# Mutating a nanobody against a DUF5655 domain-containing protein

The target is a DUF5655 domain-containing protein from the Terrabacteria group.

Target sequence: MERRDDELERFFARDPLMLPIYRVLEDRILEEIGADVLIRVQETQITFSDRRVFGCASLPIRRKRDWPRHCLMVTFGLAHRVDAPRIAVATEPYPNRWTHHVLVERPDEIDDELMAWMREAHAFALSKGGAGRPSA

Starting nanobody, numbered sequentially along the chain: QVQLVESGGGLVQPGGSLRLSCAASGFTISDYLMTWVRQAPGKGPEWIAVILKSGRTARTDSTKGRFTISRDNAKNTLYLQMTSLKPEDTALYYCAKYSSGRGWKEYRGPGTQVTVSS

Predicted structure:
């Protein structure tokens, strides 16, 4: 717990306003998807896994012109494309695997819709077999 | 019991300055991430400044460097120094504390009103 807090402060040093938003996401994942979800703080992303990575959070490195200056990028993989306004980018890096990116600017945008996508991504990752993980 | 009480708001003319205070009790502020949030009528909340446990701070671009977050650990009090105030800064200002570890929760005070008007 103290080690995780230090890792998070380092990760969010370049955009500390996103840390409280990330904590809302982290807590909802642990509460609603699984207390045993493994969270790893890496150099450019924070990954969520249950045997397999099903999603991640990051600070955008390359921004599109119209993206908010301060946002948390939440990434998840599904077997299908989601056509919703808040999906900032959807790509198909592998057949039948769609990577989605949602940009979050406020804690209240960690909502039931986003969590439903994260739950579906968790189920998809478990059903997939193999060692792949979502791209950042 | 966690409590946060903001003070120092009021009516001020454009170009003026205010220092907001957030007195904390029931926890040690240097052990937690703390924020200042403002909410103008008809708008959603805006996180304007943060101070990390380490003491590192950041602030939103929207205030153009006019607002500075700080804390006094001996007084267990968070501050927001506001300068060059503009009518657009009129809002209710709150401080917020966030729990750490498992069991995320946000604690906010009732806020202090800042009104910038000629």
């Amino acid at each position: 717990m103290e080690r995780r807090d230090d890792e998070l402060e380092r990760f969010f040093a370049r955009d500390p306003l996103m840390l409280p938003i990330y904590r809302v996401l982290e807590d909802r994942i642990l509460e609603e998807i699984g207390a045993d979800v493994l969270i790893r703080v890496q150099e450019t992303q924070i990954t969520f896994s249950d045997r397999r990575v099903f999603g991640c959070a990051s600070l955008p490195i390359r921004r599109k012109r119209d993206w908010p200056r301060h946002c948390l990028m939440v990434t998840f993989g599904l077997a299908h494309r989601v056509d919703a306004p808040r999906i900032a980018v959807a790509t198909e890096p592998y057949p039948n695997r769609w990577t989605h990116h949602v940009l979050v600017e406020r804690p209240d945008e960690i909502d039931d819709e986003l969590m439903a996508w994260m739950r579906e991504a968790h189920a998809f990752a478990l059903s997939k077999g193999g060692a792949g993980r979502p791209s950042a | 019991q966690v409590q946060l009480v903001e003070s120092g708001g009021g009516l001020v003319q454009p170009g003026g300055s205010l220092r907001l205070s957030c007195a904390a009790s029931g926890f040690t502020i240097s052990d937690y991430l703390m924020t200042w949030v403002r909410q103008a009528p008809g708008k959603g909340p805006e996180w304007i400044a943060v101070i990390l446990k380490s003491g590192r701070t950041a602030r939103t671009d929207s205030t153009k460097g006019r607002f500075t977050i700080s804390r006094d650990n001996a007084k267990n009090t968070l501050y927001l120094q506001m300068t060059s105030l503009k009518p657009e800064d009129t809002a209710l200002y709150y401080c917020a504390k966030y729990s750490s570890g498992r069991g995320w929760k946000e604690y906010r005070g009732p806020g202090t009103q800042v009104t910038v008007s000629s």

All structures and binding outcomes here are computed predictions, and none is measured by experiment.

## Arg54 and Ser102

With arginine in place of Ser54 and serine in place of Arg102, the nanobody scores below the starting design, which remains the baseline. Ser54, in the CDR2 binding loop, hydrogen-bonds to target Glu9, while Arg102 in CDR3 only grazes the target. The mutant has no reliable pose, and neither mutation can be singled out.

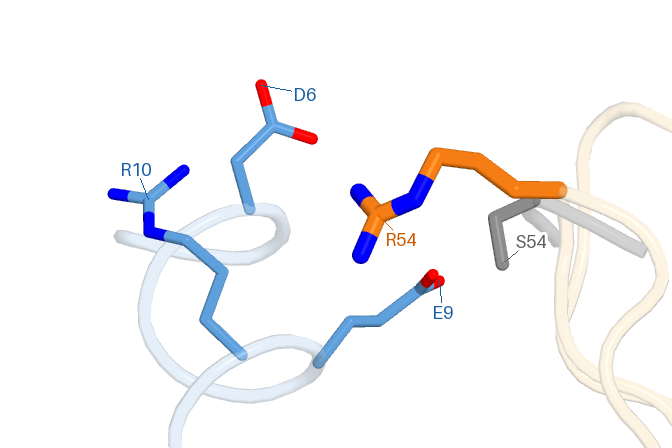
Arginine in place of Ser54, with the old side chain gray, the new one orange and target Asp6, Glu9 and Arg10 blue. The close-ups each come from a single predicted structure, whose polar contacts are dashed; the text goes by what most predictions agree on, which may be fewer bonds.

## Ala99 and Asn102

Alanine in place of Ser99 and asparagine in place of Arg102 leave predicted affinity about the same, and neither is kept. Both CDR3 positions lose their faint contacts, and binder Trp104 leaves target Pro20 and Val24, while binder Arg56 gains target Pro16. Neither original side chain appears essential.

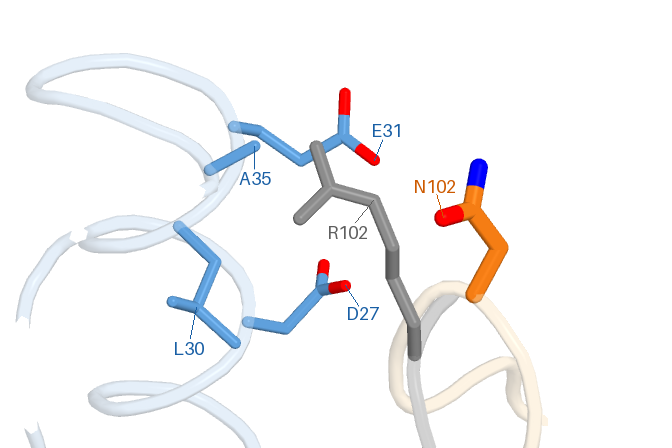
Asparagine in place of Arg102, near target Asp27, Leu30, Glu31 and Ala35.

## Ile52 and Asn99

The modelled interaction gets weaker with isoleucine in place of Leu52 and asparagine in place of Ser99. Leu52 in CDR2 rests against target Glu9 and Pro16, which isoleucine hardly reaches, and neighbouring Lys53 loses its salt bridge to target Asp5. Position 99 brushes target Arg23 as before. Isoleucine's branch near the backbone may fit poorly, though the pairing leaves this uncertain.

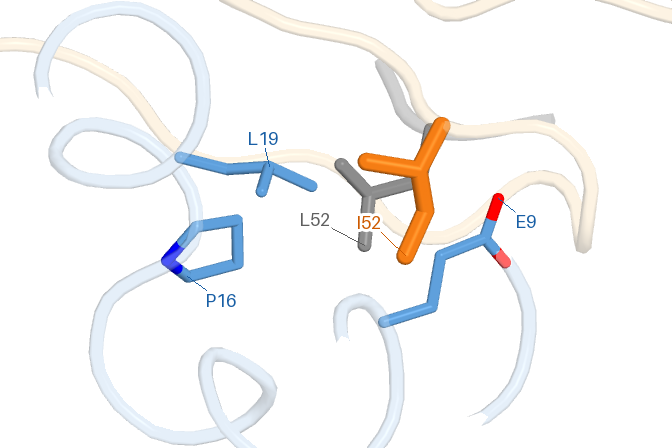
Isoleucine in place of Leu52, near target Glu9, Pro16 and Leu19.

## Leu50 and Asn54

Leucine in place of Val50, with asparagine in place of Ser54, lowers predicted affinity. In the baseline's CDR2, Val50 sits against target Pro16 and Leu17, and Ser54 bonds to target Glu9. Both replacements are larger and might crowd these sites, but the pose is too uncertain to tell.

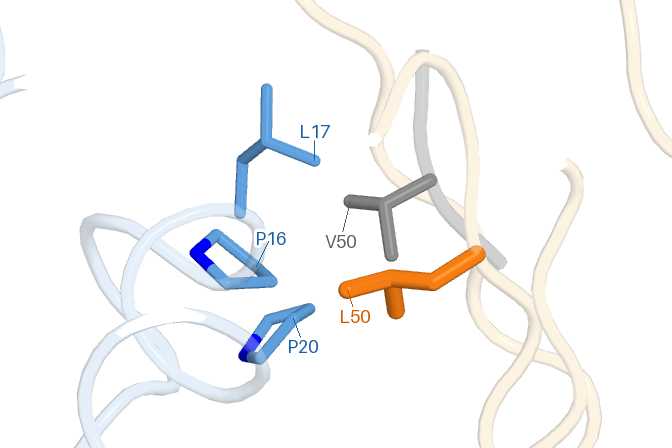
Leucine in place of Val50, near target Pro16, Leu17 and Pro20.

## Arg54 and Thr56

A design with arginine in place of Ser54 and threonine in place of Arg56 scores about level with the baseline and is not adopted. Arg54 skims target Asp6 and Glu9 without serine's hydrogen bonds, and Thr56 gives up the contact with target Ala13. A positive charge near two acidic residues may offset these losses.

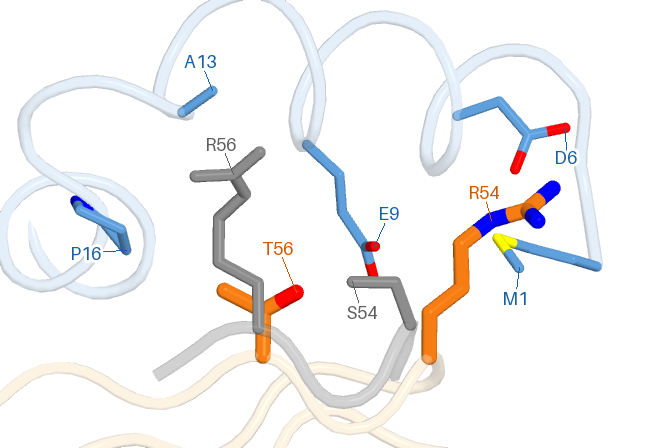
Arginine in place of Ser54 and threonine in place of Arg56, with target Met1, Asp6, Glu9, Ala13 and Pro16.

## Asn31 and Gly106

Predicted affinity is higher with asparagine in place of Asp31 and glycine in place of Glu106, and this design becomes the baseline. Neither position, in CDR1 and CDR3 respectively, holds a steady target contact before or after.

The interface shifts elsewhere. Binder Thr35 meets target Pro20 and binder Tyr98 meets target Arg23 and Val24, while binder Trp104 loses contacts with target Pro20, Arg23 and Asp27. Removing two negative charges may suit a site rich in acidic residues, or glycine may let CDR3 settle differently. The credit belongs to the pair.

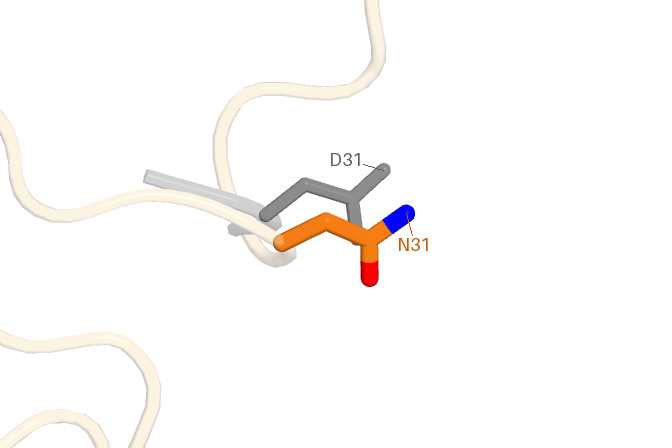
Asparagine in place of Asp31, with no target residue close enough to show.

## Gly58

Glycine in place of Ala58 makes the modelled interaction stronger and joins the baseline. Alanine's methyl group presses on target Pro16, whereas glycine only grazes Pro16 and Leu17. Binder Lys53 gains a salt bridge to target Asp6 and binder Trp104 returns to target Pro20, although some other contacts lapse. Removing the methyl may let CDR2 seat more comfortably.

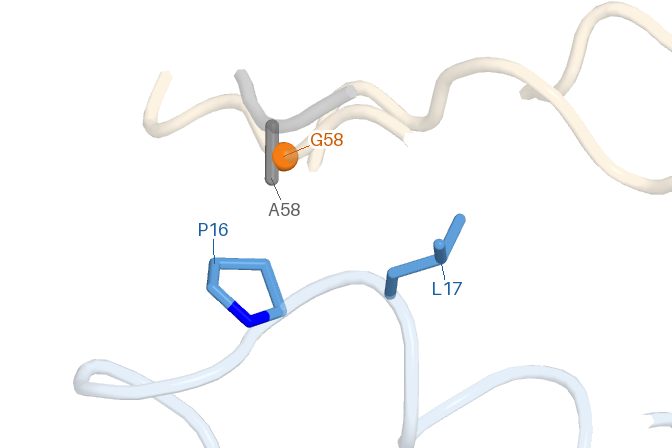
Glycine in place of Ala58, near target Pro16 and Leu17.

## Ile50

With isoleucine in place of Val50, the design scores far below the baseline. Both side chains touch target Pro16, Leu17 and Pro20, so the contacts do not explain the drop. The site may be too tight for an extra carbon.

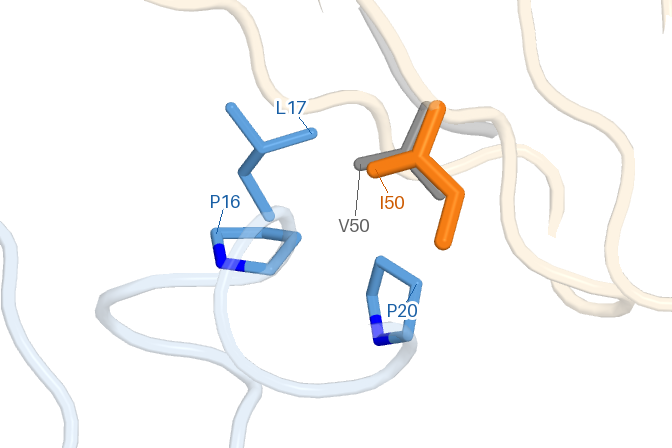
Isoleucine in place of Val50, near target Pro16, Leu17 and Pro20.

## His54 and Met58

Histidine in place of Ser54 and methionine in place of Gly58 give a much lower predicted affinity. In the baseline, Ser54 makes a backbone hydrogen bond with target Glu9, and Gly58 lies beside target Pro16 and Leu17. The mutant cannot be placed reliably. Crowding by methionine is plausible, but histidine may contribute.

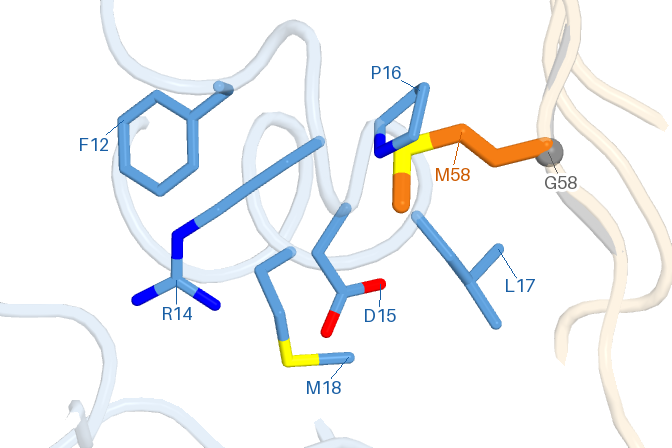
Methionine in place of Gly58, overlaid on the baseline pose, near target Asp15, Pro16, Leu17 and Met18.

## Ser58

The modelled interaction gets much weaker with serine in place of Gly58. Serine makes fuller contact with target Pro16 and Leu17 than glycine does, so more contact need not mean a better fit. Since alanine also scores below glycine, even a small side chain here probably acts as a wedge.

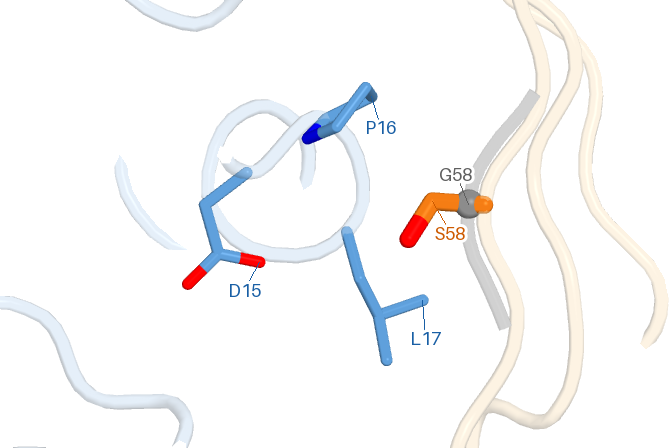
Serine in place of Gly58, near target Asp15, Pro16 and Leu17.

## Leu98

Leucine in place of Tyr98 scores below the baseline. This CDR3 tyrosine lies against target Arg23 and Asp27 and hydrogen-bonds to the latter. Leucine instead contacts target Pro20, where binder Trp104 loses its packing. Tyrosine's reach and hydroxyl group seem better suited to this charged stretch of helix.

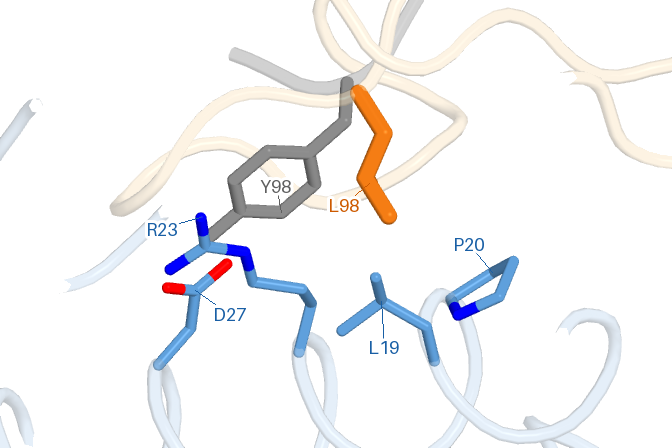
Leucine in place of Tyr98, near target Leu19, Pro20, Arg23 and Asp27.

## Arg104

Predicted affinity is lower with arginine in place of Trp104. The CDR3 tryptophan rests on target Pro20 and hydrogen-bonds to its backbone, while arginine finds no lasting partner. Binder Tyr98 also loses its packing against target Asp27. A flexible, charged chain appears a poor substitute for the broad ring.

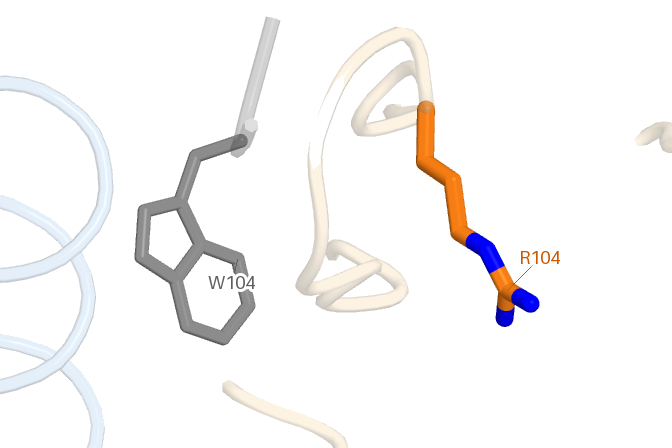
Arginine in place of Trp104, with the old binder overlaid on the new pose and no target residue close enough to show.

## Met52 and Leu98

Methionine in place of Leu52, together with leucine in place of Tyr98, weakens the modelled interaction. Methionine keeps target Glu9 and Pro16 and adds Phe12 and Ala13, but binder Leu98 again lacks the bond to target Asp27. Leu98 is unfavourable alone, so any benefit from methionine is evidently too small to compensate.

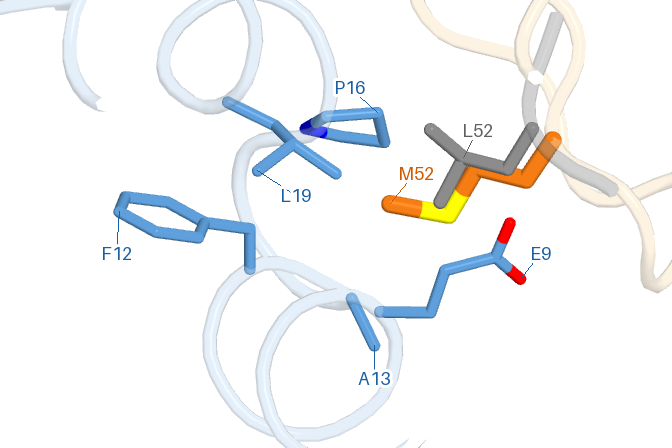
Methionine in place of Leu52, near target Glu9, Phe12, Ala13, Pro16 and Leu19.

## Val104

The design with valine in place of Trp104 scores below the baseline. Valine touches target Val24 but gives up both the packing and the hydrogen bond at target Pro20. Taken with the arginine result, this suggests that the site favours tryptophan's combination of a large ring and a hydrogen-bond donor.

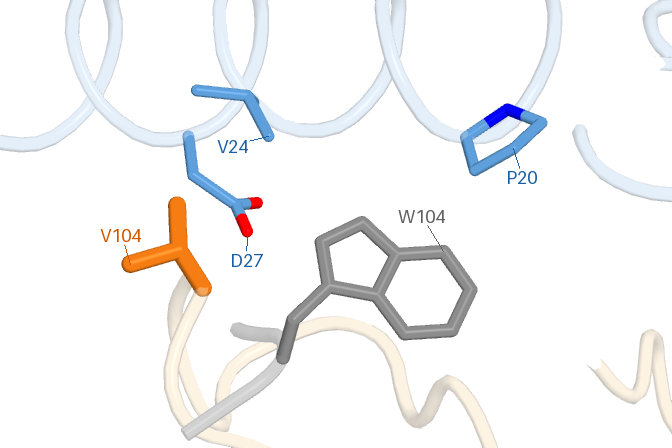
Valine in place of Trp104, near target Pro20, Val24 and Asp27.

## Thr103

Threonine in place of Gly103 lowers predicted affinity. Where the CDR3 glycine only brushes target Asp27, threonine forms a backbone hydrogen bond. However, binder Tyr98 loses its hold on that aspartate, and binder Val50 loses target Pro20. The new bond seems to cost a better arrangement nearby.

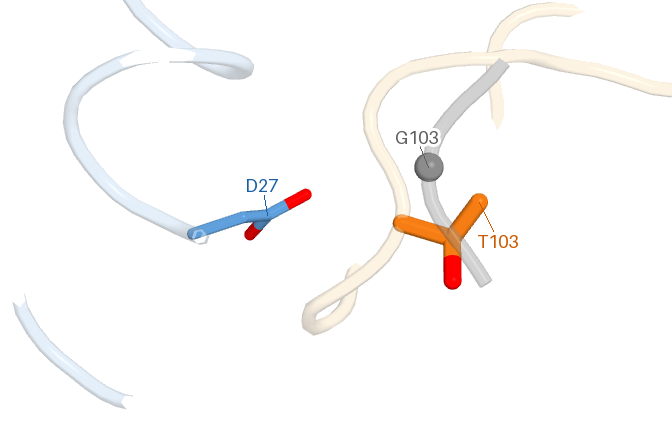
Threonine in place of Gly103, beside target Asp27.

## Tyr50

With tyrosine in place of Val50, the modelled interaction is far weaker. Valine nestles against target Pro16, Leu17 and Pro20, whereas the mutant has no dependable pose. Lack of room would fit all three larger residues tried here: leucine, isoleucine and tyrosine.

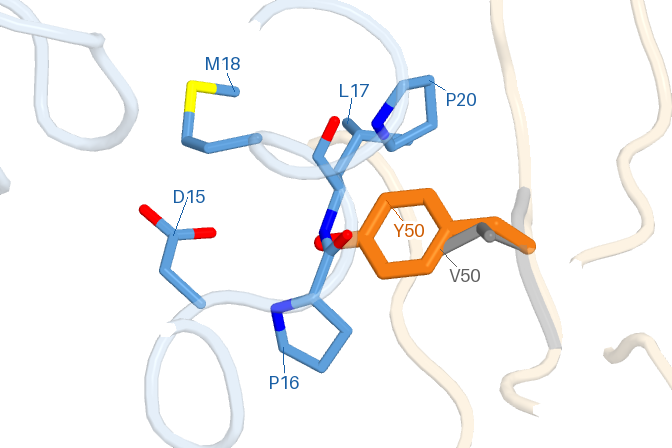
Tyrosine in place of Val50, overlaid on the baseline pose, near target Pro16, Leu17 and Pro20.

## Phe52

Phenylalanine in place of Leu52 scores above the baseline and is kept. The ring retains target Glu9 and Pro16 and extends to Phe12 and Leu19, probably covering this hydrophobic patch more fully. Binder Lys53 moves its salt bridge from target Asp6 to Asp5, and binder Ser54 regains a hydrogen bond to target Glu9.

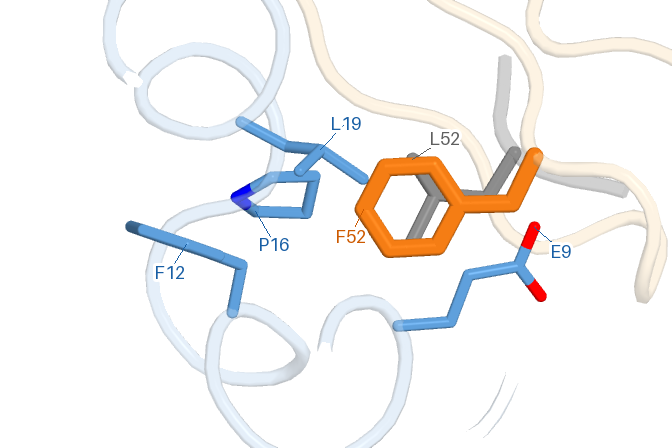
Phenylalanine in place of Leu52, near target Glu9, Phe12, Pro16 and Leu19.

## Asn31, Phe52, Gly58 and Gly106 together

This last design is the best overall, with a predicted affinity far higher than the start's and a confidently modelled interface. It carries asparagine in place of Asp31, phenylalanine in place of Leu52, and glycine in place of both Ala58 and Glu106.

Final sequence: QVQLVESGGGLVQPGGSLRLSCAASGFTISNYLMTWVRQAPGKGPEWIAVIFKSGRTGRTDSTKGRFTISRDNAKNTLYLQMTSLKPEDTALYYCAKYSSGRGWKGYRGPGTQVTVSS

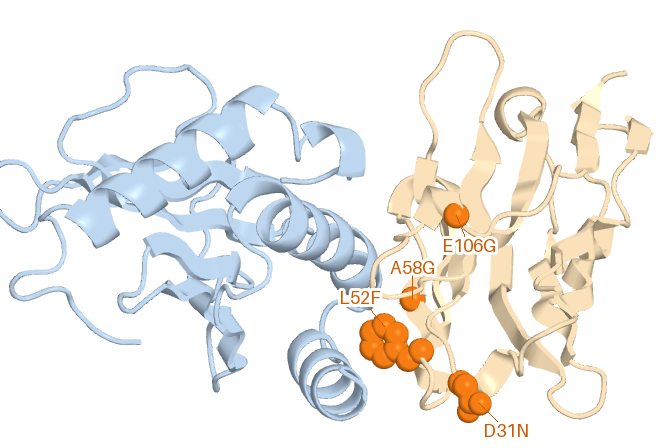
The final complex, with the target pale blue, the binder pale orange and the mutated side chains as orange spheres.

## What the target wants from a binder

The predictions favour close nonpolar packing around target Pro16, Leu17, Leu19 and Pro20, supplied by binder Leu33, Thr35, Trp47, Val50 and Phe52. The preferred size depends on the position: an aromatic ring at 52, a compact valine at 50 and no side chain at nearby 58.

Polar contacts surround this core. Binder Lys53 and Ser54 engage target Asp5 and Glu9, and binder Asp61 engages target Arg69 and His70. In CDR3, the predictions favour aromatic hydrogen-bond donors, with Tyr98 bonding to target Asp27 and Trp104 to the backbone of target Pro20. They also prefer the neutral pair Asn31 and Gly106 to the original acids, despite its lack of direct contact.

The mutations to avoid, on these predictions, are added bulk at binder positions 50 and 58, loss of the rings at 98 and 104, and threonine at 103, which gains a hydrogen bond while an existing one is lost.